# Designing a minibinder for a bacterial endonuclease domain

Our target is an endonuclease domain-containing protein from a Deltaproteobacteria bacterium.

Target sequence: MSKANRFTLRERARQLRRDQTVAEKTLWARLRSRQLNGFKFRRQFVIGHFITDFCCCKQRLVVVEIDGGQHASKTATDETRSAFLRSRGYKVLRFWDNEVFENIDGVLEQIAQALNDAARNQNPHPFPSPSGRGL

Starting binder: SAVERQIRYFYESVAAGASALEMVGMLNGLLNMEGFTDKQGEELLTEMLDNYSLEAFREVRKEPLSRQQKKIADVLIDVKENQ

The two are predicted to dock like this:
């Protein structure tokens, strides 16, 4: 325990900021520049008062969250956040860090599936189509 | 900016009596935003230290937290324990 072990509060804030997970960087490398079926994702996109990890907010209203915890956290804040995002028409997907590392292709497949299933605008479910999807 | 709006909401939430758990979650989100600075991080940590107790942060630490949320709570506990 030396004097070099005592950090200022600003230095602690810096350290906290630098701990962006490799999983977030790994997934962004696959989502950016419309790489996933031409859909535009944004990082750290704000919806209402909630900060999302990744959001396709113009085309399909899909939010993708990466959780770095060992166990899923279910707090009142998490439920309020999820309920708000769903009320705005967003489909919310959550993945663990290790899922991104161990099965990035499966993660991307699930995101692609959600994009196919999601509504295009604030109307969460467009009109039921006749058989054959003639849109 | 989006960062400035979220910081304003952070201060408003403290004033409205939001839980320490809620505020750790909000700070976690802000720390990940592009454009959020070390100075802003210092200011928001200070706000939490001024408005929440050591025991409140220890209660947060009992919750299932993400890795980064654990680090935030541990910084707050460490600073409180050394005041």
């Amino acid at each position: 325990m030396s004097k070099a072990n005592r950090f200022t509060l600003r230095e602690r804030a810096r350290q906290l900021r630098r701990d962006q997970t490799v999983a977030e960087k790994t997934l962004w490398a696959r989502l950016r520049s419309r790489q996933l079926n031409g859909f535009k994702f944004r990082r750290q996109f704000v919806i209402g008062h909630f900060i999302t990890d990744f959001c396709c907010c113009k085309q399909r209203l899909v939010v993708v969250e990466i959780d770095g915890g060992q166990h899923a956290s279910k707090t009142a804040t998490d439920e309020t956040r999820s309920a708000f995002l769903r009320s705005r028409g967003y489909k919310v997907l959550r993945f663990w860090d290790n899922e991104v590392f161990e099965n990035i292709d499966g993660v991307l497949e699930q995101i692609a599936q959600a994009l196919n299933d999601a509504a295009r605008n604030q109307n969460p479910h467009p009109f039921p189509s006749p058989s054959g999807r003639g849109l | 900016s989006a960062v400035e709006r979220q910081i304003r909401y952070f201060y408003e939430s403290v004033a409205a009596g939001a839980s320490a758990l809620e505020m750790v979650g909000m700070l976690n989100g802000l720390l990940n935003m592009e454009g959020f600075t070390d100075k802003q991080g210092e200011e928001l940590l200070t706000e939490m230290l001024d408005n929440y107790s050591l025991e409140a942060f220890r209660e947060v630490r009992k919750e299932p937290l993400s890795r980064q949320q654990k680090k935030i709570a541990d910084v707050l506990i460490d600073v409180k324990e050394n005041q």

None of these binders has been made or tested; every structure and binding effect is a prediction.

## Along the target's helix, from L9 to R17

We begin with L45G, in the binder's third helix, where the leucine rests against the target's L9 and A13. Given this substitution, the model would expect diminished binding, so the starting design remains our parent sequence. The mutant cannot be placed on the target with confidence. Glycine probably leaves a hole in a nonpolar contact, and it may loosen the helix too.

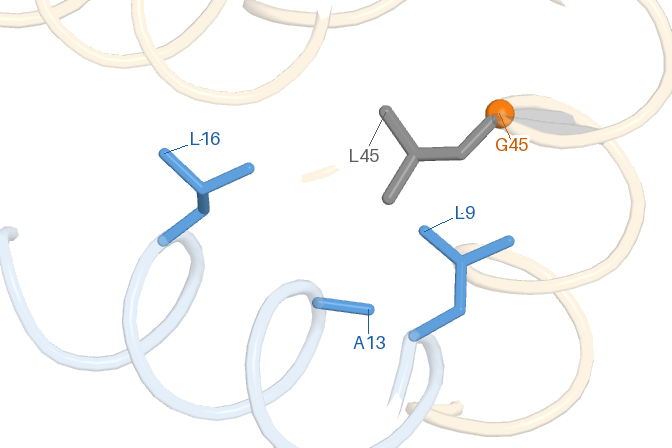
L45G, laid onto the parent's pose beside the target's L9, A13 and L16, with the old side chain gray, the new one orange and target residues blue. In every panel, a dashed line is a polar contact in that particular model; only those that persist from model to model count as bonds in the text.

Now consider L31F, in the second helix, where leucine touches the target's L16 and R17. Here the model expects binding to rise, and the mutant becomes the parent sequence. Phenylalanine keeps those partners and also reaches the target's A13, while its backbone hydrogen-bonds to that of the target's R18. The binder's K71 loses a salt bridge to the target's D19, but fuller coverage of the helix by the ring seems to outweigh that.

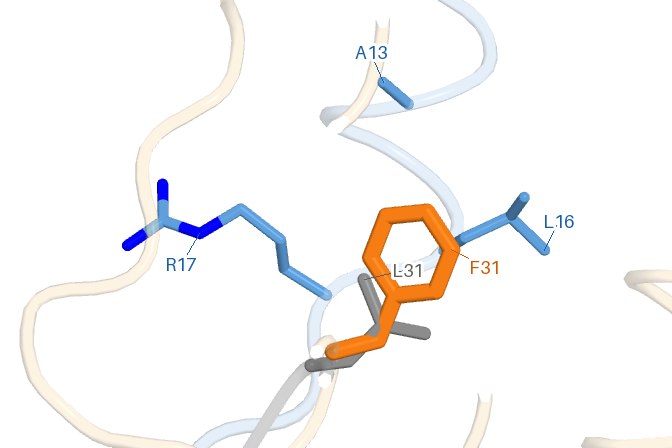
L31F with the target's A13, L16 and R17.

Y9A+F31L changes that ring together with a first-helix tyrosine, which lies against the target's H49 and hydrogen-bonds to it. In the prediction, the pair appears to compromise binding, and we keep the parent. Alanine only grazes H49, and leucine loses the contacts with the target's A13 and R18. We have already seen phenylalanine preferred at 31, so we cannot tell how much the tyrosine matters.

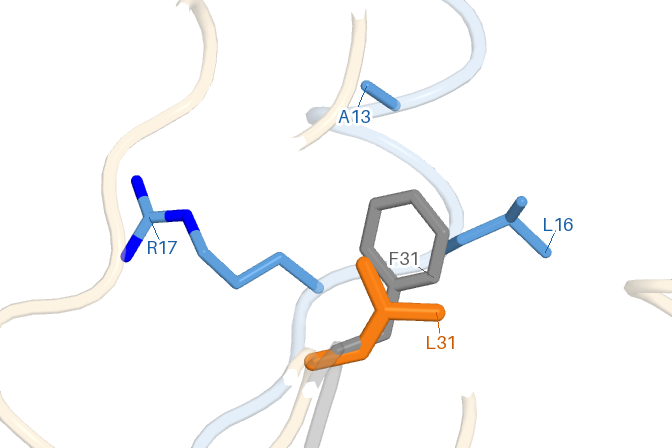
F31L beside the target's A13, L16 and R17.

## The H49 region and the arginine-rich face

Q6V+M26F+D38S spans three helices. The binder's Q6 touches the target's V46, H49 and I51 and hydrogen-bonds to the H49 backbone, while M26 has no consistent partner. D38 lies against the target's R10 and R14 and forms a salt bridge with its R17. Under these substitutions, predicted binding is better, and all three carry forward.

Valine stays with V46 and I51, and serine stays with R10 and R14, without the salt bridge. The new F26 settles against H49 and I51, and the binder's S13 gains a hydrogen bond to H49. That added aromatic surface is a plausible explanation, but this mutant alone cannot divide the credit.

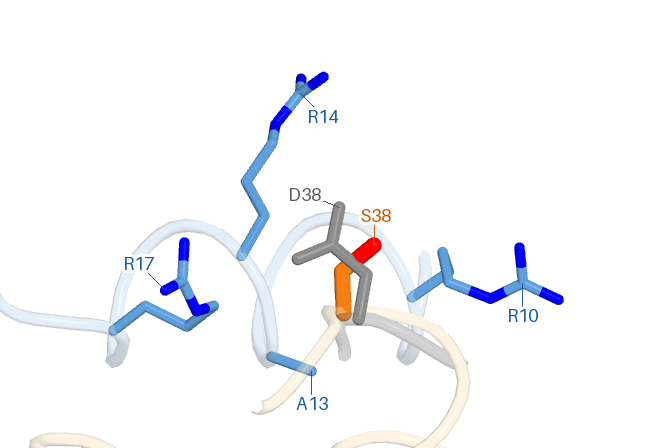
D38S among the target's R10, A13, R14 and R17.

Next is F36D+S38Y. F36 sits in a binder loop, its backbone hydrogen-bonded to the target's R17, and S38 meets the target's R10 and R14. This mutant's modelled affinity is far lower than the parent's, and no reliable arrangement of the complex emerges. Aspartate may remove nonpolar support for the loop, or tyrosine may crowd the arginines. We keep neither.

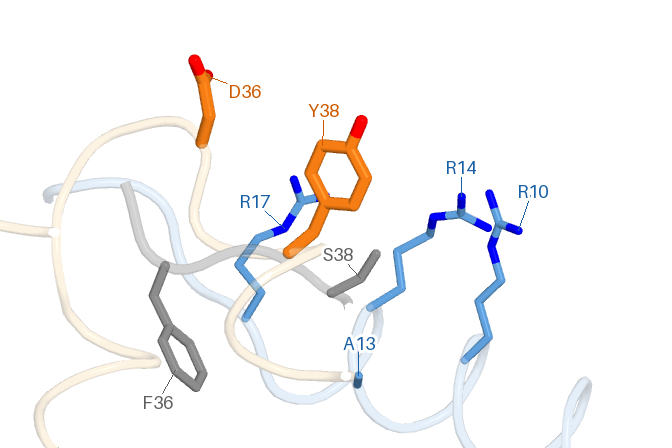
F36D+S38Y near the target's R10, A13, R14 and R17.

V75W takes us to the fifth helix, where valine leans on the target's R12. Introducing tryptophan sharply lowers the predicted affinity, so valine stays. The model again cannot settle on how the proteins meet. Perhaps a space that suits a small branched side chain has no room for an indole ring.

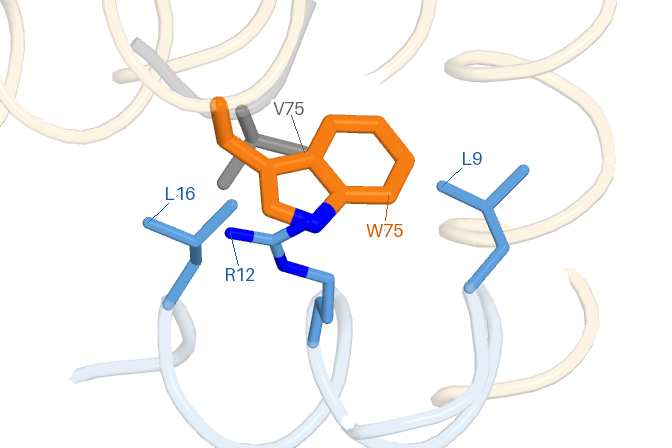
V75W, laid onto the parent's pose, with the target's L9, R12 and L16.

## An outlying position and the rim around R18

Y11R replaces a first-helix tyrosine that makes no lasting contact with the target. Given this substitution, the model would expect improved binding, and R11 joins the parent sequence. The arginine has no steady target partner either, so the contacts do not explain the gain. An effect on the binder's own fold or surface is possible.

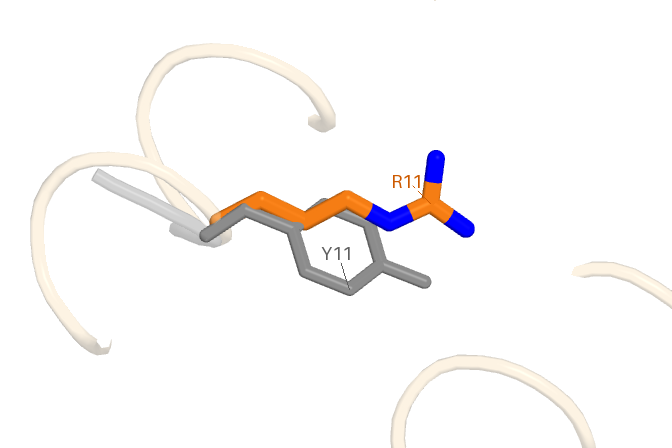
Y11R, with no target residue near enough to be drawn.

In E22K+T46L+Q68K, the binder's E22 starts out just brushing the target's H49, and T46 just brushing its L9. Q68, in the fifth helix, hydrogen-bonds to the backbone of the target's L16 and lies against its R18. For this combination, the model expects binding to fall steeply, and the parent stands.

L46 now meets L9, and K68 keeps the L16 bond while moving toward the target's D19 and D67. However, K22 only skims the target's T77, the binder's S13 leaves H49, and F26 trades the target's I51 for F50. The disturbed H49 region may be responsible, as may the extra positive charge near so many target arginines.

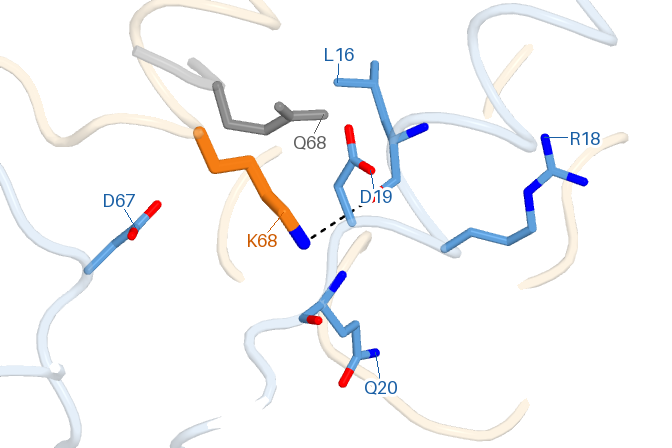
Q68K with the target's L16, R18, D19, Q20 and D67.

S38D puts aspartate back where serine touches the target's R10 and R14. In the prediction, this appears to weaken binding, so serine stays. Yet the aspartate keeps both contacts and makes salt bridges with the target's R14 and R17. One possible reason is that exposed salt bridges do not repay the cost of stripping water from the charges. With this position isolated, the model prefers the small neutral residue, despite the attractive pairing on paper.

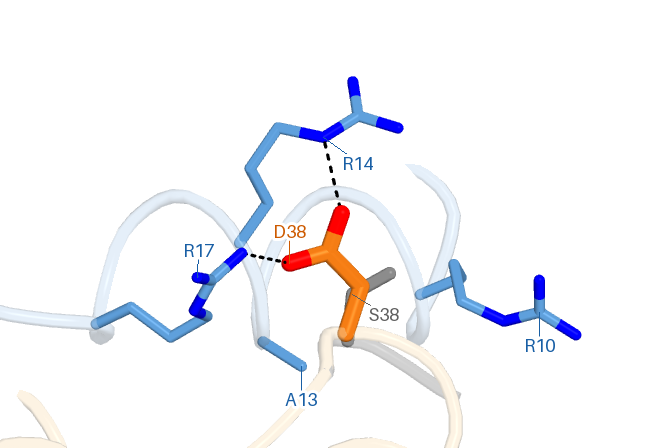
S38D among the target's R10, A13, R14 and R17.

M23A+F31L+N32S lies wholly in the second helix. M23 is at the edge of the target's H49, F31 covers the target's A13, L16 and R17, and the backbone of N32 hydrogen-bonds to the target's Q44. Under these substitutions, computed binding is much worse, and none is kept. Serine preserves the Q44 bond, as we might expect for a backbone interaction. But A23 has no steady contact, L31 falls short of A13, and the binder's S13 loses its bond to H49. Several losses may be adding up.

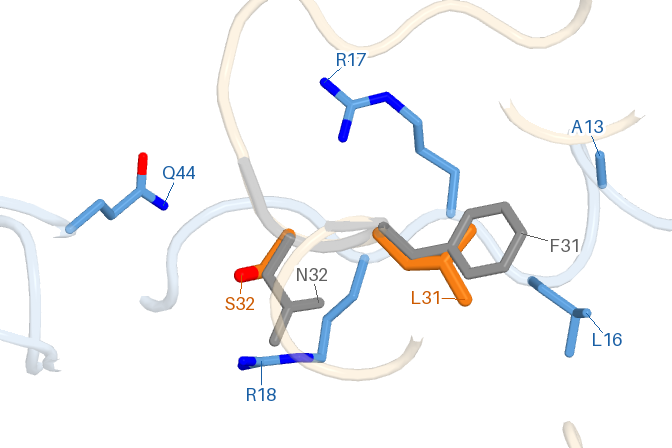
F31L+N32S beside the target's A13, L16, R17, R18 and Q44.

F31L+S38D+Q68R again alters the ring over the target's A13, the serine by its R10 and R14, and the glutamine by its L16 and R18. The mutant's predicted affinity is far below that of the parent, which we retain. D38 pairs with the target's R17, and R68 holds the L16 backbone while reaching the target's D19. The whole binder shifts, though, and its S13 and F26 leave the target's H49. With two already disfavored residues present, we cannot judge R68 separately.

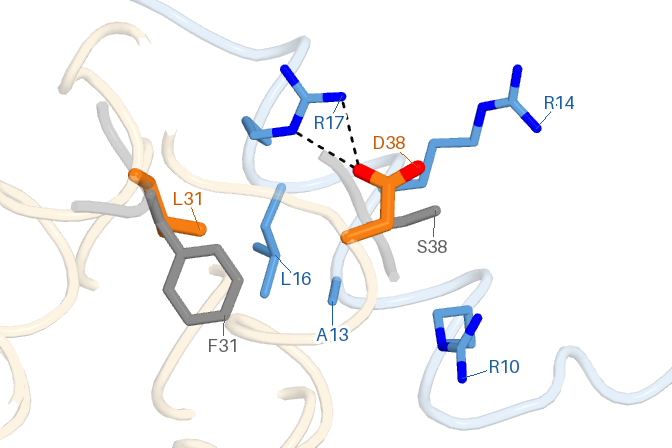
F31L+S38D with the target's R10, A13, R14, L16 and R17.

## The target's strands, at R43 and I51

E34D shortens a binder loop residue that forms a salt bridge with the target's R43 and a backbone hydrogen bond with its Q44. Introducing it leaves the predicted affinity about the same, so the parent keeps glutamate. Aspartate preserves both interactions and also nestles against Q44. This position seems to accommodate either length of acidic side chain.

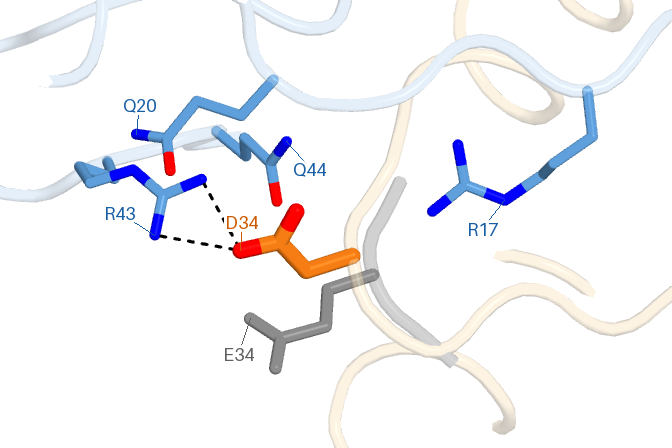
E34D near the target's R17, Q20, R43 and Q44.

L30Y changes a second-helix leucine that rests on the target's I51. Given tyrosine here, the model would expect weaker binding, and leucine remains. Tyrosine still touches I51 and adds a hydrogen bond to the backbone of the target's H49. Meanwhile, the binder's F26 moves from I51 to the target's F50, and S13 loses H49. The larger residue probably gains its bond by displacing useful neighbors.

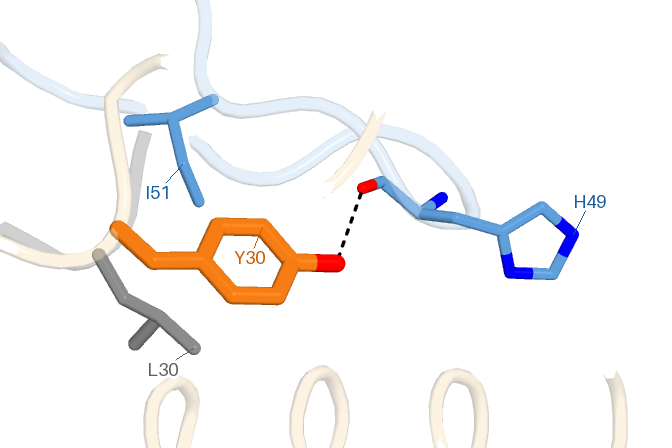
L30Y against the target's H49 and I51.

## The T77 edge, the fourth helix and the flanking contacts

A56D+Q69D combines a fourth-helix alanine that has no regular target contact with a fifth-helix glutamine that grazes the target's T77. For this pair, the model expects binding to rise, and both enter the parent sequence. D69 hydrogen-bonds to T77, D56 remains out of contact, and the binder's N28 gains hydrogen bonds to the target's R18. These bonds may help, and so may added negative charge near a basic surface, but neither substitution is tested alone.

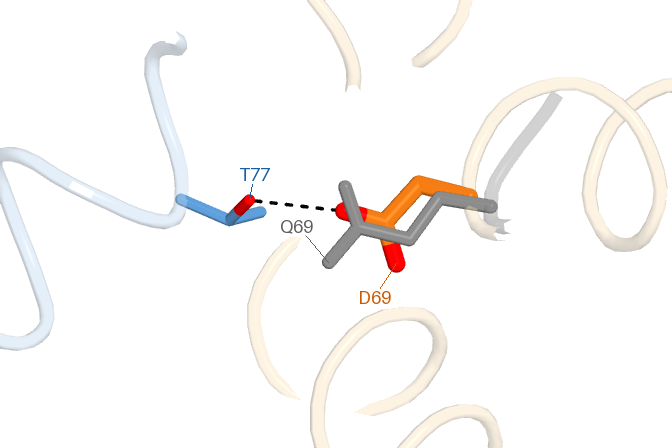
Q69D beside the target's T77.

F57L is also in the fourth helix, at a phenylalanine with no steady target partner. In the prediction, it appears to reduce binding, so F57 stays. Leucine makes no steady contact either, but the backbone of the binder's F31 loses a hydrogen bond to the target's R17. The ring may support the interface indirectly, through the binder's own packing.

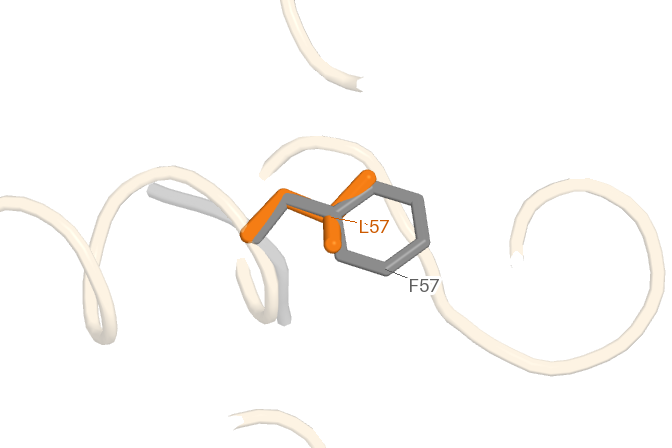
F57L, with no target residue close enough to appear.

F26L replaces the second-helix ring lying against the target's H49 and I51. Under this single substitution, modelled binding is far worse, and we keep phenylalanine. Leucine hardly reaches H49 and loses I51, and the binder's S13 also comes away from H49. Methionine made no steady contact here either, which suggests that the broad, flat ring matters beyond simply being nonpolar.

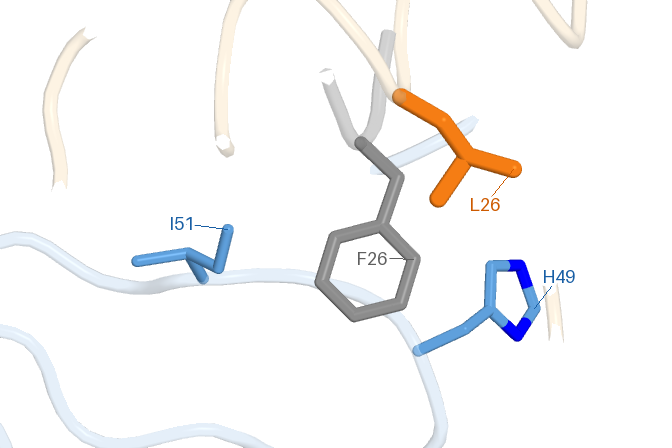
F26L with the target's H49 and I51.

In E42Q+A73V, the third-helix glutamate touches the target's L9 and R10 and forms a salt bridge with R10. The fifth-helix alanine has no consistent contact. This mutant's predicted affinity is higher than the parent's, and both substitutions are kept. Glutamine retains L9 and R10 without the salt bridge, V73 has no steady partner, and the binder's E22 gains a hydrogen bond to the target's H49. The contacts do not clearly explain the gain or tell us which substitution supplies it.

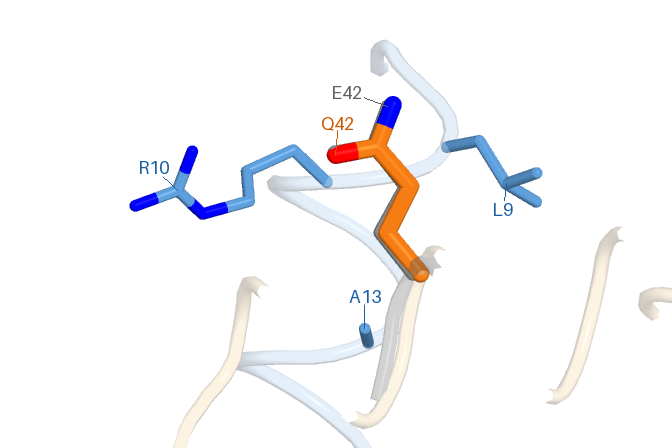
E42Q beside the target's L9, R10 and A13.

## What this target asks of a binder

That mutant is our best design overall, carrying Q6V+Y11R+M26F+L31F+D38S+E42Q+A56D+Q69D+A73V. It is predicted to bind far better than the starting design, with a confidently modelled interface.

Final binder: SAVERVIRYFRESVAAGASALEMVGFLNGLFNMEGFTSKQGQELLTEMLDNYSLEDFREVRKEPLSRQDKKIVDVLIDVKENQ

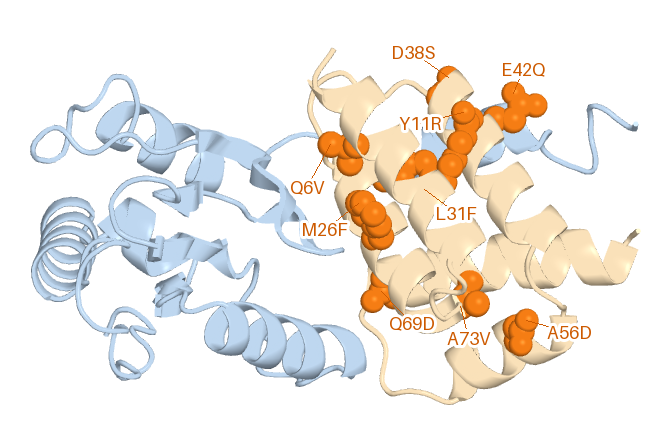
The whole final complex, with the target pale blue, the binder pale orange and side chains that differ from the start as orange spheres.

The predictions favor two aromatic anchors on the binder's second helix: F31 over the target's A13, L16 and R17, and F26 against its H49 and I51. Around them, they favor aliphatic side chains of modest size, with the binder's L30 on the target's I51, L45 on its L9 and A13, and V75 by its R12. The binder's S13 bond to the target's H49 looks worth protecting, since predicted binding falls in every mutant where we see it break.

At the polar edges, the predictions prefer serine to aspartate at binder position 38 and accept either acid at 34, opposite the target's R43. The binder's Q42 by the target's R10 and D69 by its T77 belong to favored combinations, though their individual value is unknown. Away from the interface, the binder's R11 and F57 are preferred too.

The model argues against shrinking the anchors, putting glycine at binder position 45, or adding bulky rings at 30 and 75. It also cautions against pairing every target arginine with an acid: on this surface, a new salt bridge or hydrogen bond does not guarantee better predicted binding.